User: The target is a DUF306 domain-containing protein from Rhodobacterales.

Target sequence: MKWIFALLLPVAACAGDETLTAYAPTGVTFSLSEIDDAPFNALTTITLEPGGTFNGRAPCNSFSGNITVPYPWFATGRIAATRRACDGLREEQDFFATLSEMTLSEWSGDLLILSNDAGRQMVFTAQE

Starting minibinder: SEEERREYEEKLRIVLAALRETWEASEAGTLPPETIRTRRRALAAIHHAVHIKLYFIRLAARQ

Computed backbone of the complex, before any changes:
Amino acid sequence: MKWIFALLLPVAACAGDETLTAYAPTGVTFSLSEIDDAPFNALTTITLEPGGTFNGRAPCNSFSGNITVPYPWFATGRIAATRRACDGLREEQDFFATLSEMTLSEWSGDLLILSNDAGRQMVFTAQE
Amino acid sequence: SEEERREYEEKLRIVLAALRETWEASEAGTLPPETIRTRRRALAAIHHAVHIKLYFIRLAARQ
């Protein structure tokens, strides 16, 4: 009888991830289209992965990190990135700084939307 | 419209407050995990609808 409840525990183990990655598409690459209603002019992507993690390409570097709070809230933990310099480094610094300021998340179809109480917003669009 | 924008901003505030209460209950361990998950899913569906509508209301206002 206890083993019947063990078959239900896989759902409970998955419920340990209550971050954005439990609700929004995972394994989908989102490209950063806008910050604060202005086009973001450097190629930047983020992919959500099961278990509250993310990875992607910033303008100069690859990166990975994790989401530390439950959906719809957003907060990153430590972000690990490679350390290359390139012409897009200013945009990369803006990207990481802005990402670390985001406190709310949402998605709709092809859109991933991050925002905060200061009125800052990042809009990502899914790659085809 | 400005009135519609304000209406959806209030709806968003209300659903986020409920989601925060659910988060606090989860942290406190005062409700079963399955109850927390069910409540979060129901509130998440409401949040999704409200947030996306508000996003498009604001987007239209940029024009």

Reply: All structures and outcomes here are computed predictions, and none has been tested experimentally.

User: Binder L19, in the first helix, rests against target P72. What does L19W do?

Reply: It is predicted to weaken binding. The tryptophan reaches target Y23, Y71, P72 and W73, but binder W23, A44 and H48 lose their packing against target V69, Y71 and E106, respectively. The bulky ring may make its contacts at its neighbors' expense. The starting design remains the baseline.

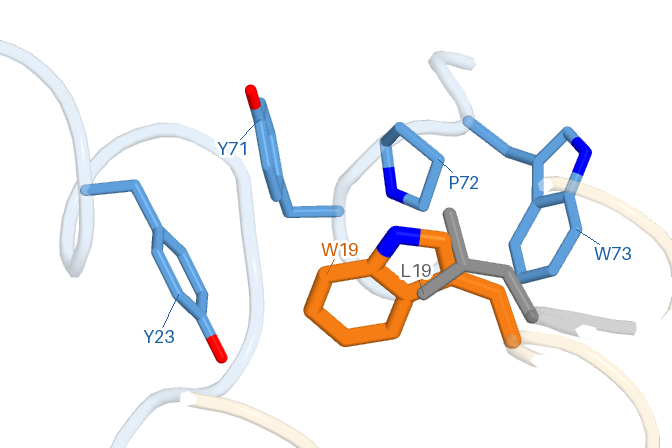
L19W beside target Y23, Y71, P72 and W73, with the old side chain gray, the new one orange and target residues blue. Only one of the repeated predictions is pictured each time, with dashes for its possible hydrogen bonds; a bond that most other predictions lack is treated as absent in the text.

User: What about L16M with R40Y? Binder L16 lies against target W73 and L104, and binder R40, in the second helix, against target E18 and P70.

Reply: The pair ranks worse and is dropped. The variant has no reliable placement on the target, so its contacts cannot explain the loss, and neither change can be singled out.

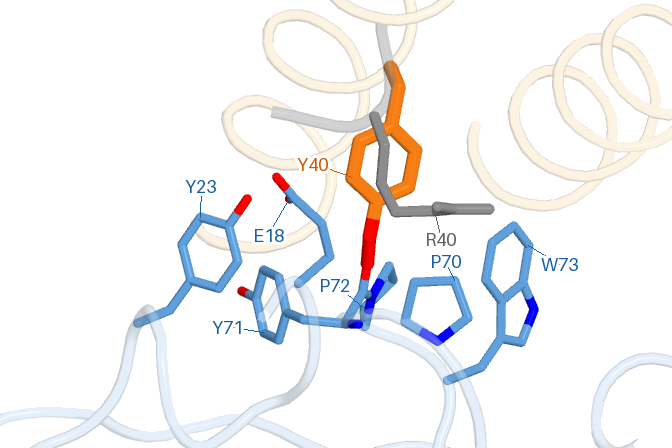
R40Y with target E18, Y23 and P70 through W73.

User: Binder R20 leans on target W73. How does R20K fare?

Reply: Predicted affinity is essentially unchanged. Lysine meets the same ring, probably because it also offers a long, flexible stalk. The baseline keeps arginine.

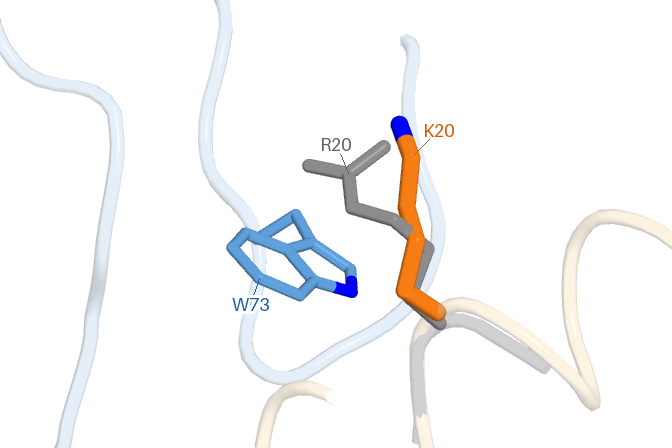
R20K next to target W73.

User: And L19D with Y55Q? Binder L19 touches target P72, while binder Y55 covers target strand residues L111 and I113.

Reply: Predicted affinity falls sharply, and no dependable bound arrangement emerges. Putting a charge and a polar amide opposite nonpolar surfaces plausibly removes useful hydrophobic packing, though each change's share is unknown. Neither is kept.

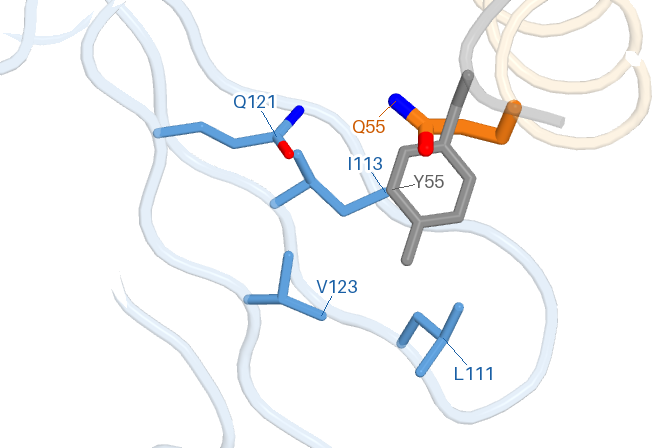
Y55Q with target L111, I113, Q121 and V123.

User: What happens with R40I alone, where the binder's arginine meets target E18 and P70?

Reply: It ranks about level, so the baseline stays. Isoleucine only grazes target E18 and Y23, and binder W23 loses contact with target V69. The arginine seems to contribute little that is essential in this design.

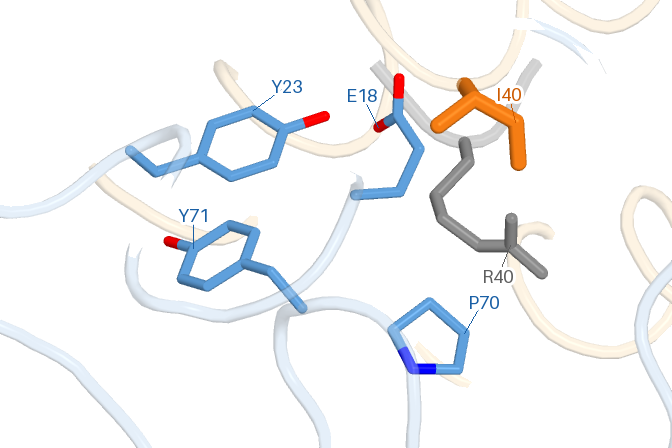
R40I among target E18, Y23, P70 and Y71.

User: Binder S26, in the first helix, has no consistent contact with the target. Does S26A matter?

Reply: The ranking hardly moves, and the change is not kept. Alanine also makes no lasting contact. It generally favors helices more than serine does, but that brings no evident benefit here.

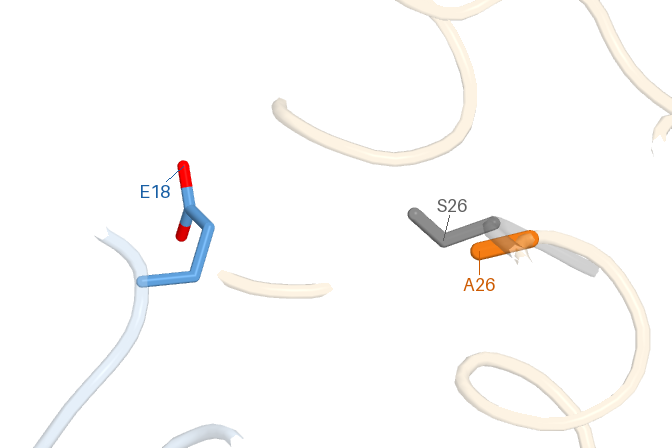
S26A with target E18.

User: Consider R37E with R62M, both in the second helix. Binder R37 has no regular partner, while binder R62 forms salt bridges with target E34 and D37.

Reply: This variant is predicted to weaken binding and is set aside. Its position on the target is uncertain. Methionine cannot pair with those acidic side chains, which is a likely cost, but the charge reversal at binder position 37 could also contribute.

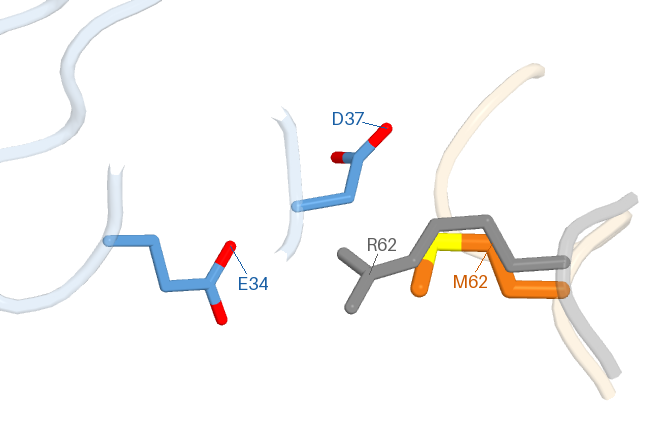
R62M near target E34 and D37.

User: How about A49P with F56Y, also in the second helix? Binder A49 makes no persistent contact, and binder F56 just brushes target L111.

Reply: The variant ranks far better and becomes the baseline. Binder P49 still has no steady partner, and Y56 still only brushes target L111, while elsewhere binder R37 now meets target E18. These contacts do not explain so large a gain. Proline often bends a helix and might adjust the fit, but its effect cannot be separated from the tyrosine's.

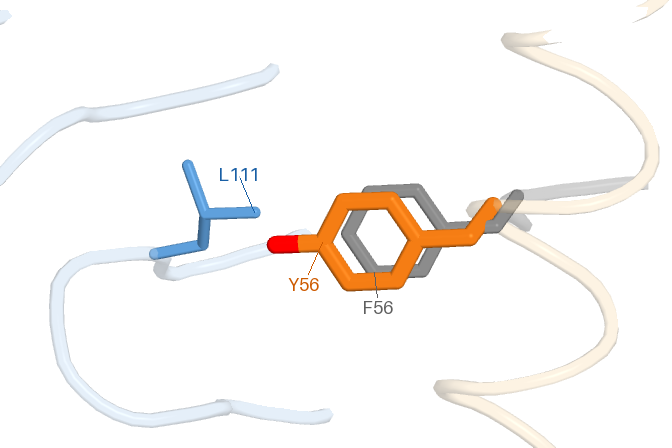
F56Y beside target L111.

User: Binder H51 sits against target strand residues L104 and E106. What comes of H51L?

Reply: Predicted affinity rises, and the change joins the baseline. Leucine contacts target E106 and I113, and a nonpolar side chain probably suits this partly hydrophobic strand surface better.

The first helix also trades contacts. Binder L19 and T22 now meet target W73, and binder R20 forms a salt bridge with target D117. Binder L16 and R20 let go of target W73, and binder W23 leaves target P70. Some of the gain may therefore be indirect.

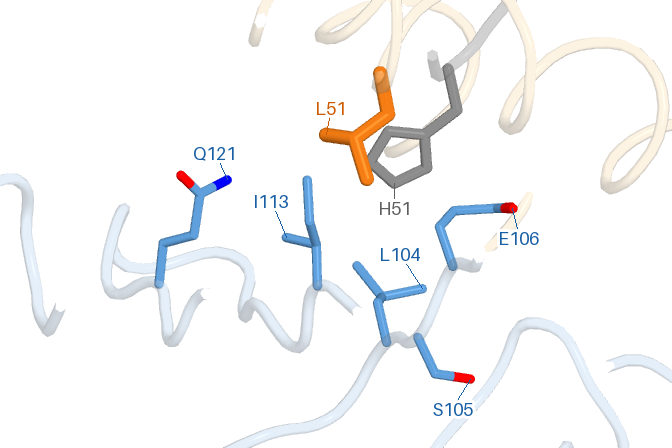
H51L with target L104, S105, E106, I113 and Q121.

User: What about A18P with W23R, in the first helix? Binder A18 has no stable contact, and binder W23 lies against target loop residues V69 and W73.

Reply: Together they are predicted to strengthen binding, and both are carried forward. Binder R23 keeps those contacts and adds hydrogen bonds to the backbone of target F74 and T103. Binder L19 gains a backbone hydrogen bond to target W73, although binder L16 and H48 lose packing against target L104 and S108, respectively.

Arginine may suit this spot because its stalk can pack while its tip donates hydrogen bonds. Binder P18 has no regular target partner but could alter the helix, so the credit belongs to the pair.

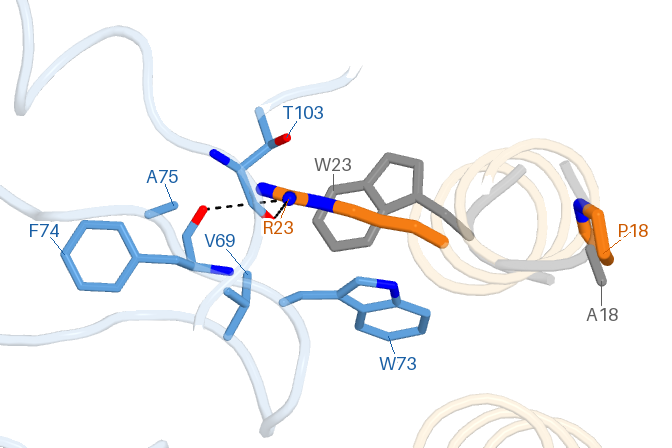
W23R and A18P with target V69, W73, F74, A75 and T103.

User: Binder R40 now forms a salt bridge with target E18, lies along target P70 through W73 and hydrogen-bonds to the target's Y71 backbone. Binder A44 touches target Y71 and P72. How do R40L and A44M do together?

Reply: They rank far worse, leaving the baseline as it is. Leucine touches target P72 and W73 but makes neither polar interaction, and methionine meets target P72 and E106. Binder R20 and R23 gain contacts with target D117, while binder L19 loses its hold on target W73 and binder R23 leaves target V69.

Binder R40 is more engaged than when R40I was tolerated, so removing it may now cost more. Methionine could also crowd a space that fits alanine.

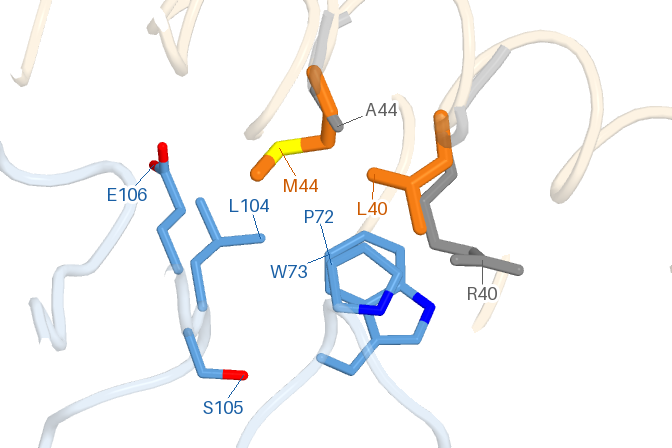
R40L and A44M with target P72, W73 and L104 through E106, the old binder laid onto the new pose.

User: Binder T22 rests on target W73. What does T22L do?

Reply: Predicted affinity holds steady. Leucine meets the same ring, and the extra nonpolar surface apparently adds little. Threonine stays.

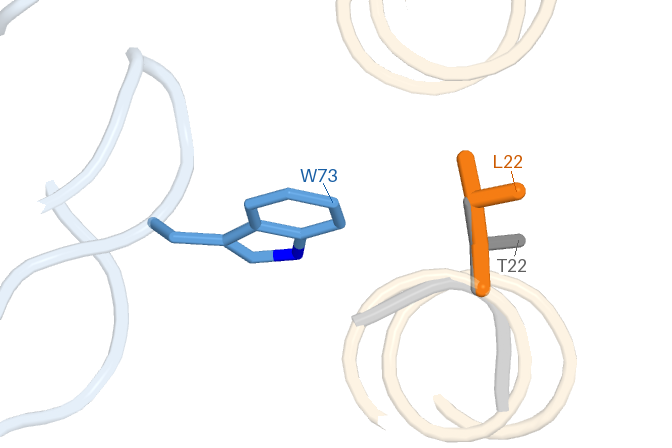
T22L beside target W73.

User: And I36V with R58L, in the second helix? Binder I36 only skims target W73, as binder R58 does target D37.

Reply: This pair is predicted to weaken binding greatly and is discarded. No trustworthy bound position is found, and such light original contacts do not account for the loss. Effects on the binder's own fold or charge are possible, but neither change is tried alone.

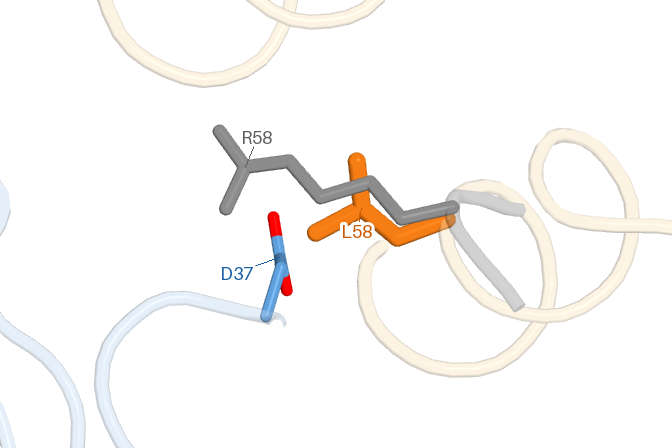
R58L near target D37, with the variant laid onto the earlier design's pose.

User: What if R23W and L51H restore two starting residues? Binder R23 touches target V69 and W73 and bonds to the backbone of target F74 and T103. Binder L51 meets target E106 and I113.

Reply: Predicted affinity falls steeply, so the baseline stands. The binder shifts, with its W23 against target V69, P70 and W73 and its H51 against target L104 and E106. Binder R20 trades its salt bridge with target D117 for contact with target W73, and binder R37 and R40 settle against target E18. Target W73 loses its hydrogen bond with binder L19 and its contact with binder T22.

This suggests that binder R23 and L51 together support the preferred arrangement, without showing how much each contributes.

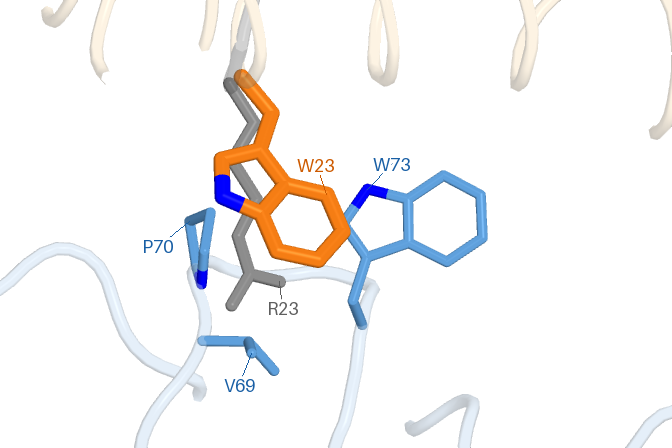
R23W with target V69, P70 and W73, the old binder laid onto the new pose.

User: How does L16Q with I52M compare? Binder L16 now lightly touches target L104 and D117, and binder I52 sits against target S108.

Reply: It ranks about the same and is not adopted. Glutamine packs against target L104 and D117, while methionine keeps target S108 and reaches I113. The added contacts may be worth little, or the changes may offset each other.

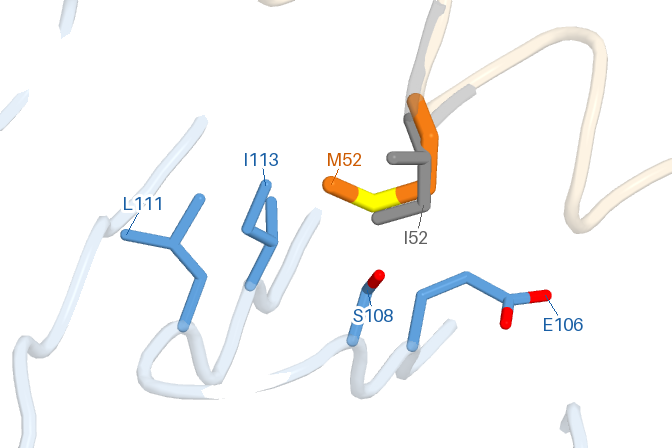
I52M with target E106, S108, L111 and I113.

User: Binder R41, in the second helix, forms a salt bridge with target E18. What about R41K?

Reply: Predicted binding is much the same, and arginine stays. Lysine loses the bridge and only grazes target Y23. That bridge seems dispensable, perhaps because binder R40 also pairs with target E18.

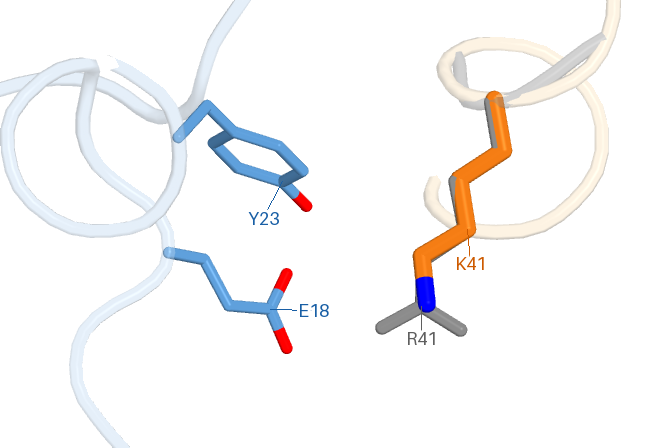
R41K near target E18 and Y23.

User: Which design is best overall?

Reply: The one carrying A18P, W23R, A49P, H51L and F56Y. It ranks far better than the start, and its interface is predicted with confidence.

Final sequence: SEEERREYEEKLRIVLAPLRETREASEAGTLPPETIRTRRRALAAIHHPVLIKLYYIRLAARQ

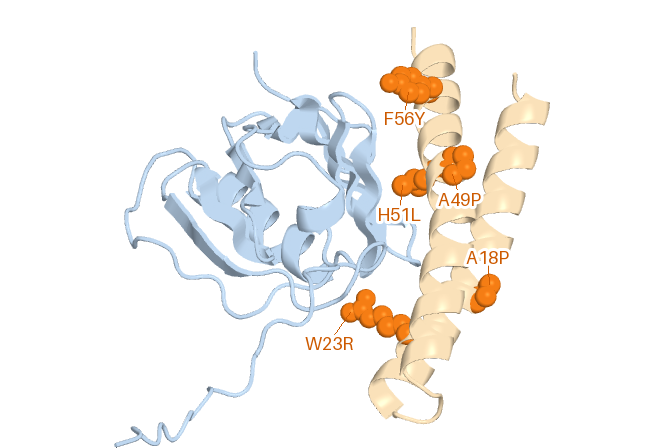
The whole final complex, with the target pale blue, the binder pale orange and side chains that differ from the start as orange spheres.

User: What does this target want from a binder?

Reply: The predictions favor a binder that holds both the target's V69 to F74 loop and its nearby strands. At the loop, they favor moderately sized side chains at binder 19 and 22 against target W73, and a small one at binder 44 against target Y71 and P72. Arginines at binder 23 and 40 combine packing with hydrogen bonds to the target backbone, though the support for these two and for position 44 comes from paired changes.

On the strands, the clearest preference is leucine over histidine at binder 51, beside target I113. Binder Y55 covers target L111, I113 and V123, binder Y56 rests on target L111, and binder H47 and H48 hydrogen-bond to target E106. Positive charges meet the target's acids: binder R20 pairs with target D117, R40 and R41 with target E18, and R62 with target E34 and D37. Binder P18 and P49 arrive in favorable pairs, but their own roles remain unresolved.

The predictions disfavor tryptophan at binder 19 and, as pairs, polar replacements at 19 and 55 or leucine at 40 with a bulkier 44. The paired changes that remove binder R58 or R62 also fare poorly. Extra contact alone does not reliably raise predicted affinity, so each change is best judged by what happens across the whole interface.